# A nanobody against a bacterial NIPSNAP domain

The target is a NIPSNAP domain-containing protein from bacteria. The site combines helical surface with neighbouring strands and loops, and the binder is a 119-residue nanobody.

Target sequence: MITVVRTFDVQHGKLQEAIAWATKMAAYQKETGSPSQPSVVRNINGAIDQLYYVVNWESLAIWEEWIKKGRQDPQLQQLLAERDTVFVAETVNLYETVG

Starting nanobody: QVQLQESGGGLVQAGGSLRLSCAASGIAISENSMAWYRQTPGKQRERIAIILKTGRTLYVDSVKGRFTISRDDAKNTMYLQMNSLIPEDTAVYYCNLLKWTDFGSEQFWGRGTQVTVSS

The two are predicted to dock like this:
């Protein structure tokens, strides 16, 4: 199992808009047949302008296929284009379940 | 190599105007989002204006109506027109290019240009 964690640095003052964006992204992912419910969490201690989008995937290959399909979906591309309005950076970390 | 070079900073009296430029090489600005940040001593950099590859612009409230971000794709150059300057606008201004990939974001920065607004 691969856990993909996307850490977004939120533009100052845009946290509510960032949460709204992440909620739309999670709804899109559910509607496109993803078996995993995304978790959208924010840091409440220290770096309060960070938002985390967490998804579990059965394998890296399944995650890569979802990305590949998304490149051809205008709905996803429009939603991704909105990132610049609320975020200033994104870091992606991939974790393998070992226990 | 991607390089960003700011110019146009300096000393100006309150109420005055300046135009900052950011010349880019090694990447097409038309395909990426570009932004202006500013930083005062002891504080974090603040993104004050962004222009999306679609041409849409956004500003923080403290500069809205006074500053205008623009770009000239043929010259591969971004601009910030700053009008009605106040002493609180005194800062180092940074050019930023934000490139999104499937695996996160990559940011490129200029060296910064000092803007000083005297009262």
């Amino acid at each position: 199992m691969i856990t993909v964690v996307r850490t977004f640095d939120v533009q100052h003052g845009k946290l509510q808009e960032a949460i709204a964006w992440a909620t739309k992204m999670a709804a899109y992912q559910k509607e496109t047949g993803s078996p995993s419910q995304p978790s959208v969490v924010r840091n409440i201690n220290g770096a309060i302008d960070q938002l985390y989008y967490v998804v579990n995937w059965e394998s890296l290959a399944i995650w890569e296929e979802w990305i590949k399909k998304g490149r051809q979906d205008p709905q996803l591309q429009q939603l991704l284009a909105e990132r610049d309005t609320v975020f200033v950076a994104e870091t992606v970390n991939l974790y393998e379940t070992v226990g | 190599q991607v390089q960003l070079q700011e110019s146009g900073g300096g000393l100006v009296q309150a109420g005055g105007s300046l135009r900052l430029s950011c010349a880019a090489s090694g990447i097409a600005i038309s395909e990426n989002s570009m932004a202006w940040y500013r930083q005062t001593p002891g504080k974090q950099r603040e993104r004050i204006a962004i222009i999306l590859k679609t041409g849409r612009t956004l500003y923080v409230d403290s500069v809205k109506g006074r500053f205008t971000i623009s770009r000239d794709d043929a010259k591969n150059t971004m601009y910030l027109q700053m009008n009605s300057l106040i002493p609180e606008d005194t800062a180092v201004y940074y050019c930023n290019l934000l490139k999104w990939t499937d695996f996160g974001s990559e940011q490129f920065w200029g060296r910064g240009t000092q803007v000083t607004v005297s009262s």

Residues are numbered sequentially along each chain, without an antibody numbering scheme. All structures and binding outcomes here come from computational prediction, not measurement.

In the starting model, the nanobody's Ser33 in CDR1, Ile50 and Leu52 in CDR2, and Trp100 in CDR3 gather around the target's Asp84. Framework residue Arg47 hydrogen bonds to the target's Gln11 and to its backbone at Asp84 and Phe87. CDR3 also reaches the target's helical Trp63, Ile67 and Arg71, and the strand from Val88 to Glu90. Each mutant is made from the best design so far and compared with it.

## The CDR3 loop

What does Gly104Lys do in CDR3? It is predicted to diminish binding sharply. The glycine only grazes the target's Glu90 and Val92, and although a lysine might seem a good partner for that glutamate, the mutant cannot be placed reliably on the target. Gly104 stays.

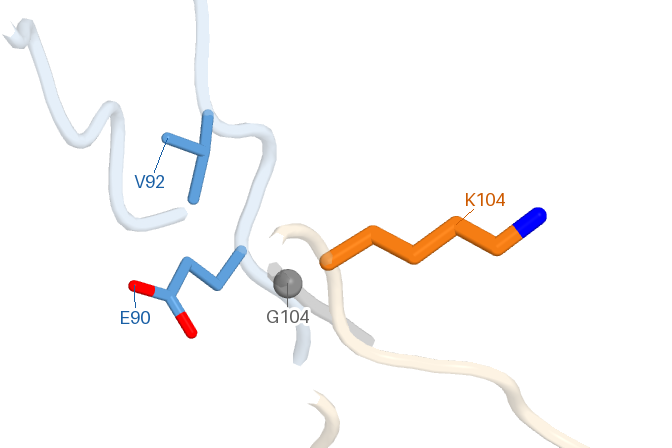
Gly104Lys beside the target's Glu90 and Val92, with the old side chain in gray, the new one in orange and target residues in blue. These views use one predicted model apiece and draw its polar contacts as dashes; the text follows the consensus of the predictions, so the two can differ.

How does Asp102Gly fare in the same loop? This substitution is predicted to weaken binding. The aspartate rests against the target's Ile67 and forms a salt bridge with its Arg71, whereas glycine merely brushes the target's Arg6 and Trp63. Losing both the charge pair and the packing probably explains the result, and Asp102 is kept.

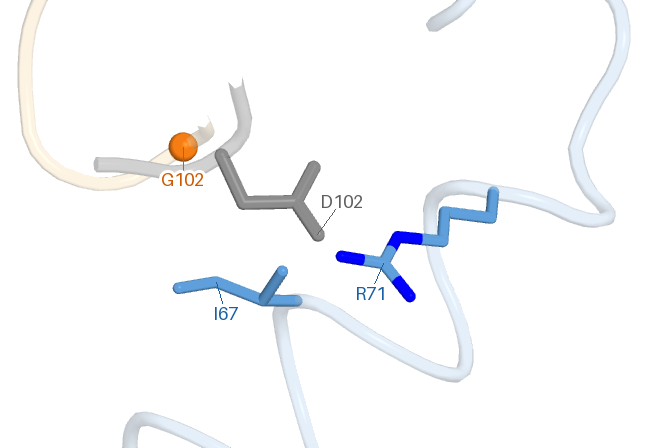
Asp102Gly with the target's Ile67 and Arg71.

## Between CDR2 and CDR3

What about Leu52Gln in CDR2? It is predicted to boost binding. Leucine lies against the target's Asp84 but cannot hydrogen bond to it. Glutamine keeps that packing and adds hydrogen bonds to Asp84 and to the backbone of the target's Ala81, so a neutral amide seems better suited to this polar spot. Elsewhere, the nanobody's Asp102 gains a backbone hydrogen bond to the target's Arg6, while its Ser33 loses packing against Asp84. This mutant becomes the best design so far.

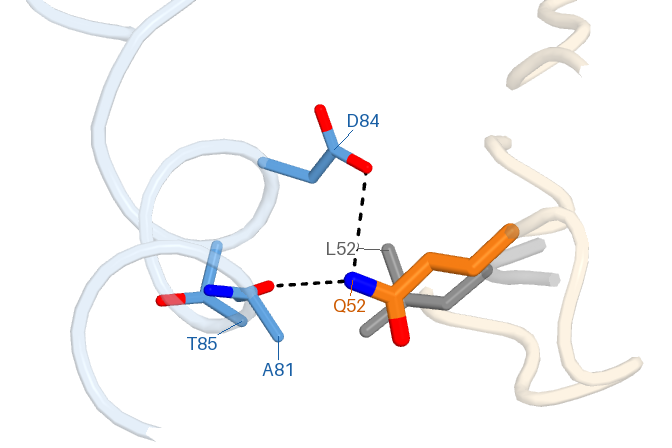
Leu52Gln with the target's Ala81, Asp84 and Thr85.

With Gln52 in place, what is the effect of Gly104Lys? Again, it is predicted to weaken binding greatly. The glycine's light touch on the target's Glu90 and Val92 gives way to a complex with no dependable arrangement, so the lysine is dropped.

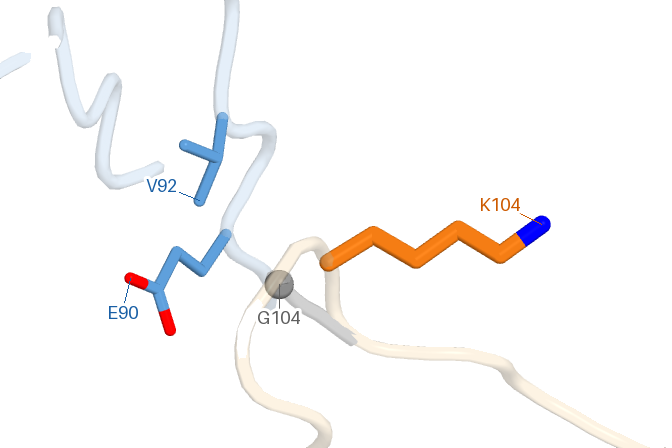
Gly104Lys with the target's Glu90 and Val92.

What happens with Leu58Ser in CDR2? The change is predicted to diminish binding. Leucine sits against the target's Thr85, which the shorter serine hardly reaches. Threonine has a methyl group as well as a hydroxyl, so it may benefit from a nonpolar neighbour. Leu58 remains.

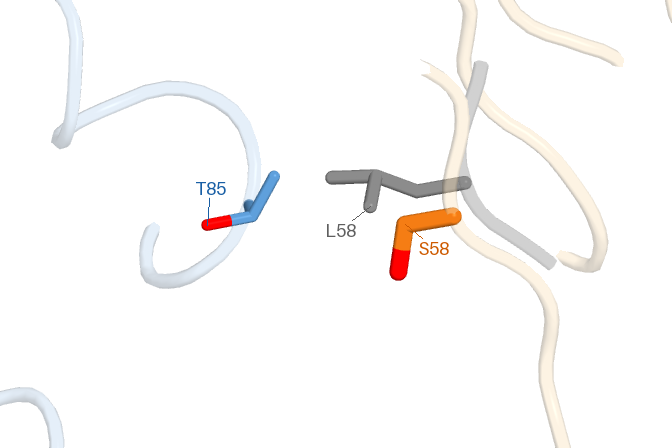
Leu58Ser with the target's Thr85.

How does CDR3 respond to Gly104Ala? Adding just a methyl group is predicted to weaken binding severely. Alanine skims the target's Glu90 and Val92 much as glycine does, but the nanobody's Trp100 loses contact with the target's Ala89, and its Asp102 loses the backbone hydrogen bond to Arg6. The loop may need a backbone shape that glycine adopts more easily than other residues, and the glycine is retained.

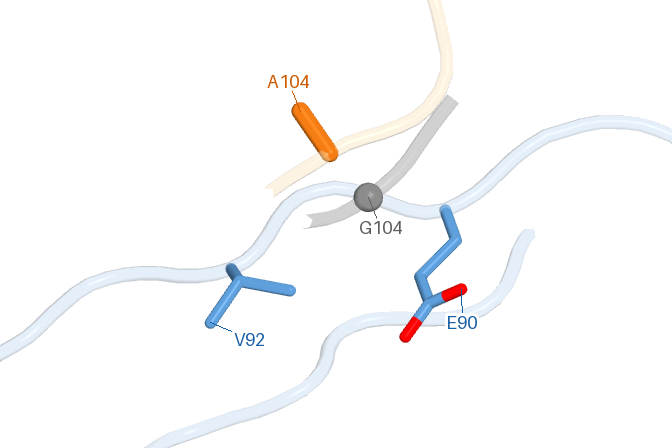
Gly104Ala with the target's Glu90 and Val92.

## CDR1 and CDR2 near the target's Asp84 and Thr85

What does Ser33Arg bring to CDR1? It is predicted to leave binding about the same. Serine hydrogen bonds to the target's Asp84, while arginine leans against it without forming a salt bridge. The nanobody's Arg47 and Ile50 pick up contacts with the target's Thr85. However, Arg47 loses its backbone hydrogen bond to Gln11 and its packing against Val88, and Trp100 no longer rests on Asp84. The gains and losses appear to cancel, and Ser33 stays.

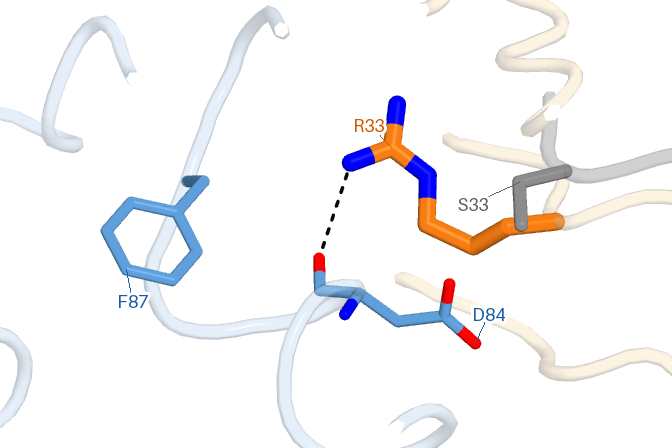
Ser33Arg with the target's Asp84 and Phe87.

And Arg56Ile in CDR2? This mutant is predicted to weaken binding. Arginine makes only glancing contact with the target's Thr85, and isoleucine makes no lasting contact at all. So small a difference explains little, though a positive charge may be useful near this acidic part of the target. The arginine is kept.

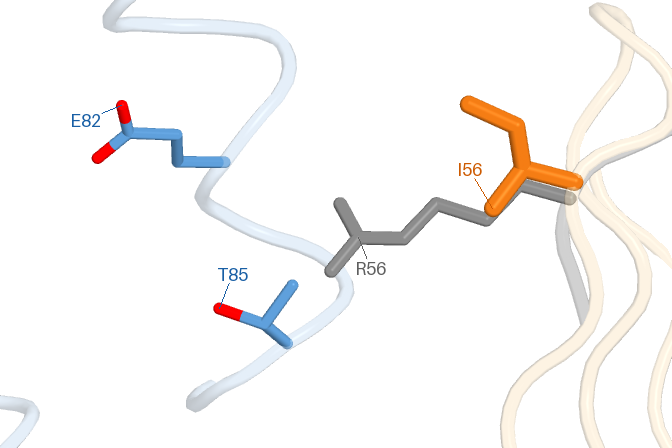
Arg56Ile with the target's Glu82 and Thr85.

## Nonpolar side chains in CDR3

What follows from Leu98Val, near the base of CDR3? It is predicted to strengthen binding. Leucine brushes the target's Asp84 and Val88, while valine has no persistent contact with the target. The gains appear further along the loop: Trp100 gives up its hydrogen bond to the target's Asp84 but now lies against Phe87 and Val88, and the nanobody's Thr101 forms a backbone hydrogen bond to the target's Arg83. The smaller side chain may let the loop settle more snugly. The best design so far now carries Gln52 and Val98.

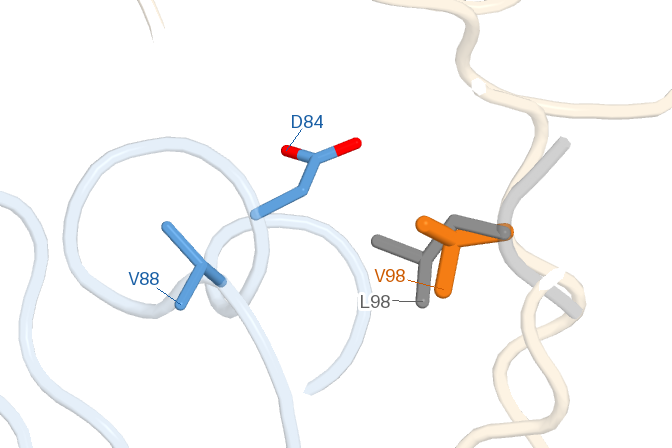
Leu98Val with the target's Asp84 and Val88.

How does Phe103Met compare? The substitution is predicted to make little difference to binding. Phenylalanine rests on the target's Trp63, and methionine keeps that contact while also reaching the target's Val92. This patch seems to accept either an aromatic ring or a flexible nonpolar chain. With no clear gain, Phe103 remains.

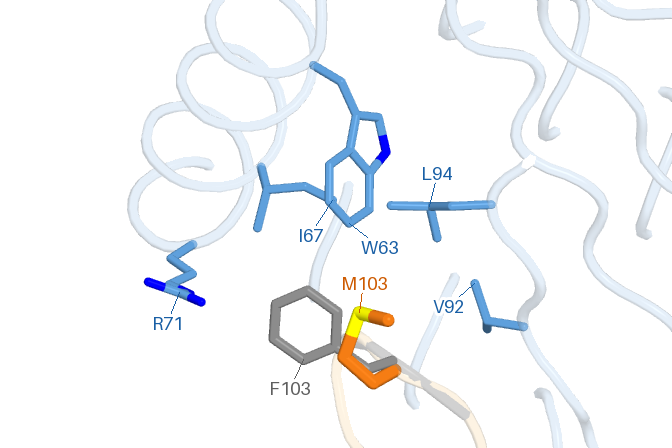
Phe103Met with the target's Trp63, Ile67, Arg71, Val92 and Leu94.

## The CDR2 face

What does Gln52Glu do? It is predicted to diminish binding steeply. In the best design so far, glutamine both touches and hydrogen bonds to the target's Asp84. Glutamate keeps the touch but loses the bond, although the nanobody's Trp100 regains its own hydrogen bond to Asp84. The two side chains are nearly the same shape, so the likely cause is replacing a hydrogen bond donor with a negative charge beside another negative charge. Gln52 is retained.

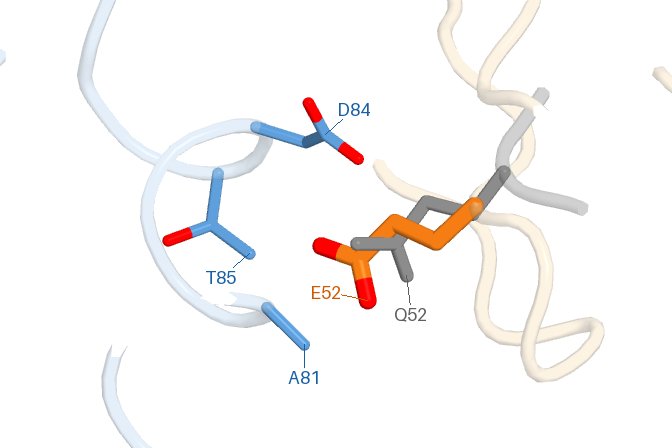
Gln52Glu with the target's Ala81, Asp84 and Thr85.

What about Gln52Leu, which restores the starting residue alongside Val98? The reversal is predicted to weaken binding greatly. Leucine lies against the target's Asp84 with no hydrogen bond. The nanobody's Trp100 bonds to Asp84 again but loses Phe87 and Val88, and its Thr101 loses the backbone bond to Arg83. These are the contacts that arrived with Val98, which suggests that the valine's benefit depends on the residue at 52. The glutamine stays.

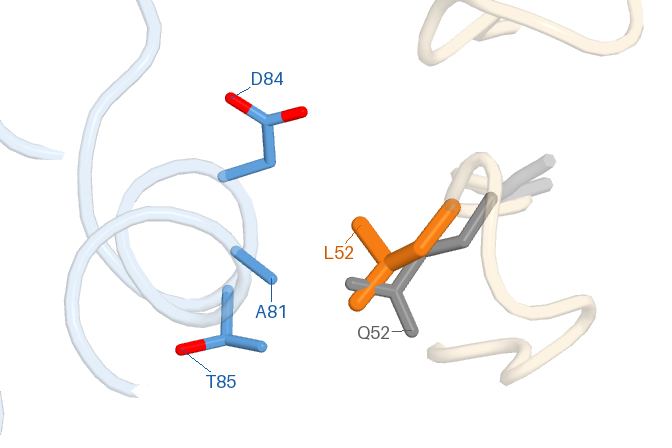
Gln52Leu with the target's Ala81, Asp84 and Thr85.

How does Leu58Ser behave now that Val98 is present? This time it is predicted to diminish binding by a wide margin. Leucine's packing against the target's Thr85 disappears, and serine finds no stable partner. The nanobody's Ser105 gains contact with the target's Ala89, evidently too little to compensate, so Leu58 is kept.

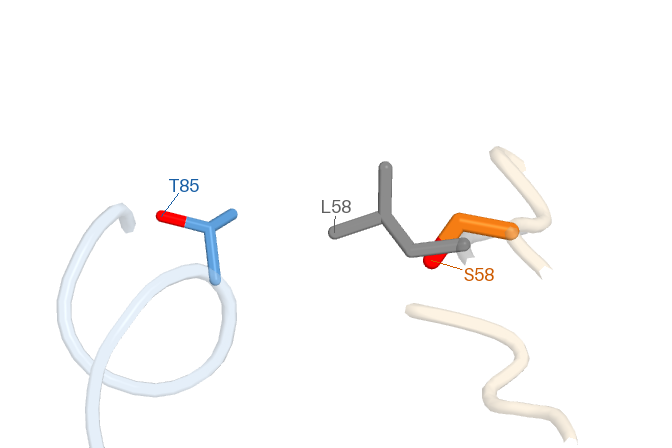
Leu58Ser with the target's Thr85.

## CDR3 along the target's strand

What is the effect of Gly104Leu? It is predicted to weaken binding drastically. Where glycine sits lightly by the target's Glu90 and Val92, the leucine mutant has no trustworthy docked position. A nonpolar side chain seems no more welcome than lysine, and it is not carried forward.

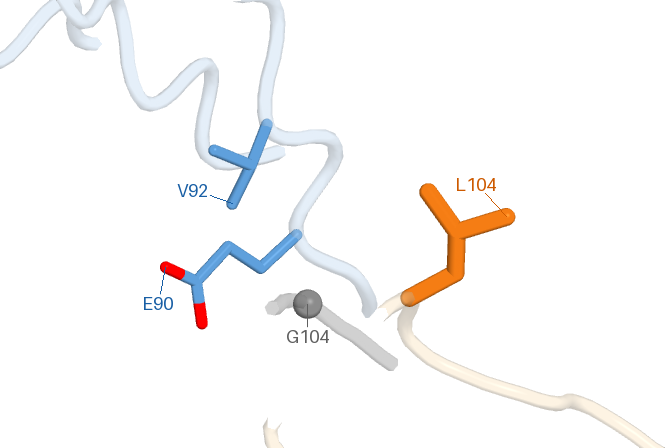
Gly104Leu with the target's Glu90 and Val92, the mutant overlaid on the earlier design's pose.

And Gly104Arg? This too is predicted to diminish binding sharply. Arginine, like glycine, only grazes the target's Glu90 and Val92, and it forms no salt bridge. The contacts do not explain the loss, but poor results with small, nonpolar and charged replacements point to a need for glycine's flexibility or lack of bulk. Gly104 remains.

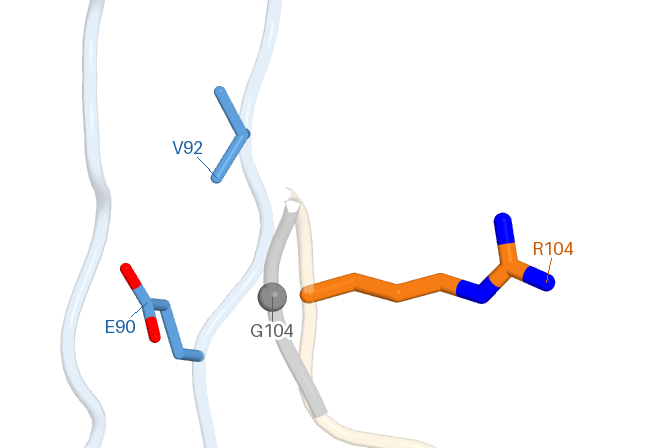
Gly104Arg with the target's Glu90 and Val92.

What does Trp100Phe do to the interface? The swap is predicted to weaken binding severely. Tryptophan spreads across the target's Arg83, Asp84, Phe87, Val88, Ala89 and Glu90, while the phenylalanine mutant cannot be positioned with any certainty. The smaller ring probably cannot cover this broad surface, and Trp100 is retained.

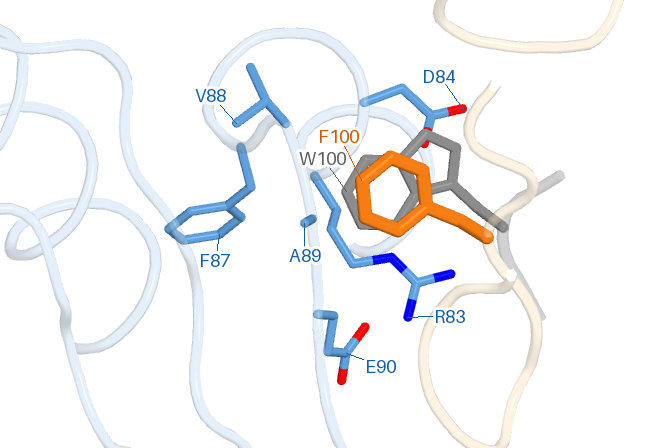
Trp100Phe with the target's Arg83, Asp84, Phe87, Val88, Ala89 and Glu90.

How does Ser105Arg fare? It is predicted to diminish binding greatly. Serine hydrogen bonds to the backbone of the target's Glu90 through both its own backbone and its side chain. With arginine, no reliable complex emerges. A long side chain may disrupt this close pairing, whatever its attraction to glutamate, so Ser105 stays.

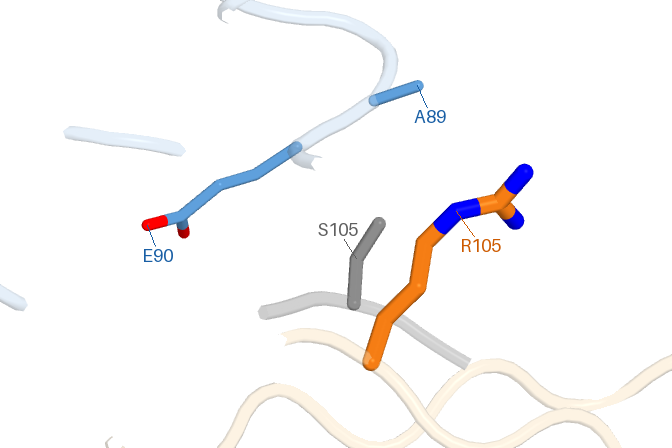
Ser105Arg with the target's Ala89 and Glu90.

## Position 58 in CDR2

What happens with Leu58Asn? The mutant is predicted to weaken binding heavily. Asparagine is close to leucine in size, yet it loses the packing against the target's Thr85 and holds no contact of its own. The nanobody's Arg47 also loses backbone-mediated hydrogen bonds with the target's Gln11 and Phe87, and its Ile50 comes away from Asp84. Together with serine, this suggests that leucine's nonpolar surface helps seat this side of the nanobody. Leu58 is kept.

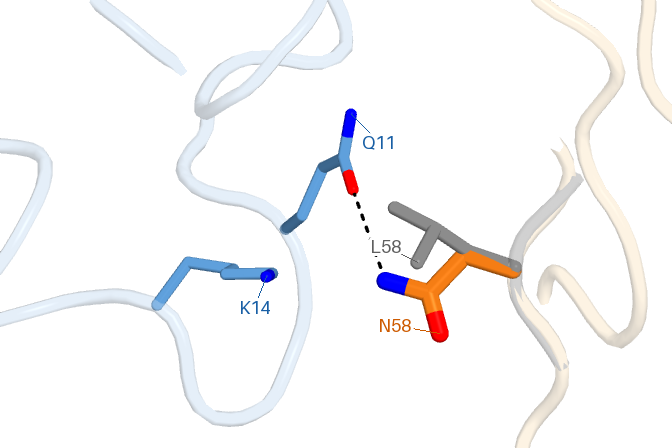
Leu58Asn with the target's Gln11 and Lys14, the earlier binder overlaid on the new pose.

## What this target wants

The best design overall carries Leu52Gln and Leu98Val. It is predicted to bind far more strongly than the starting nanobody, with moderate confidence in the modelled interface.

Final nanobody: QVQLQESGGGLVQAGGSLRLSCAASGIAISENSMAWYRQTPGKQRERIAIIQKTGRTLYVDSVKGRFTISRDDAKNTMYLQMNSLIPEDTAVYYCNLVKWTDFGSEQFWGRGTQVTVSS

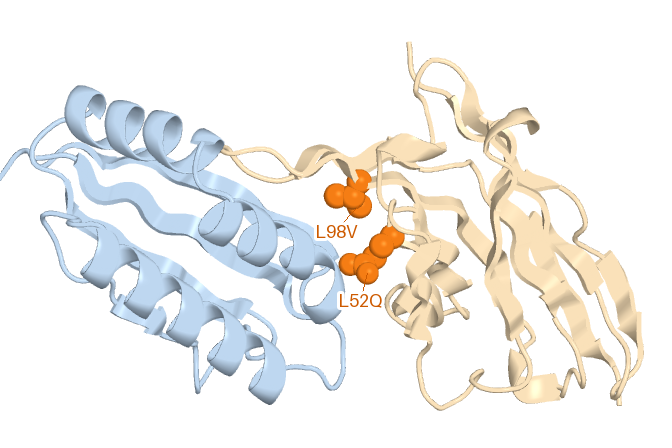
The whole final complex, with the target in pale blue, the nanobody in pale orange and the side chains that differ from the start as orange spheres.

Around the target's Asp84 and Thr85, the predictions favor a neutral hydrogen bond donor, glutamine, at nanobody position 52 and nonpolar leucine at 58. They also prefer arginine to isoleucine at 56. The nanobody's Arg47, Ile50 and Gln107 contribute contacts too, but were never substituted.

In CDR3, they favor a broad tryptophan at 100, with a compact valine at 98 that seems to help it settle. They also favor aspartate at 102 facing the target's Arg71, glycine at 104, and a small serine at 105 against the backbone of the target's Glu90. There is some freedom at 103, where phenylalanine and methionine do about equally well, and at 33, which accepts serine or arginine.

The changes to avoid, by these predictions, are an acidic or purely nonpolar residue at 52, a small polar one at 58, a smaller ring at 100, removing the side chain at 102, adding one at 104, and a bulky charged residue at 105.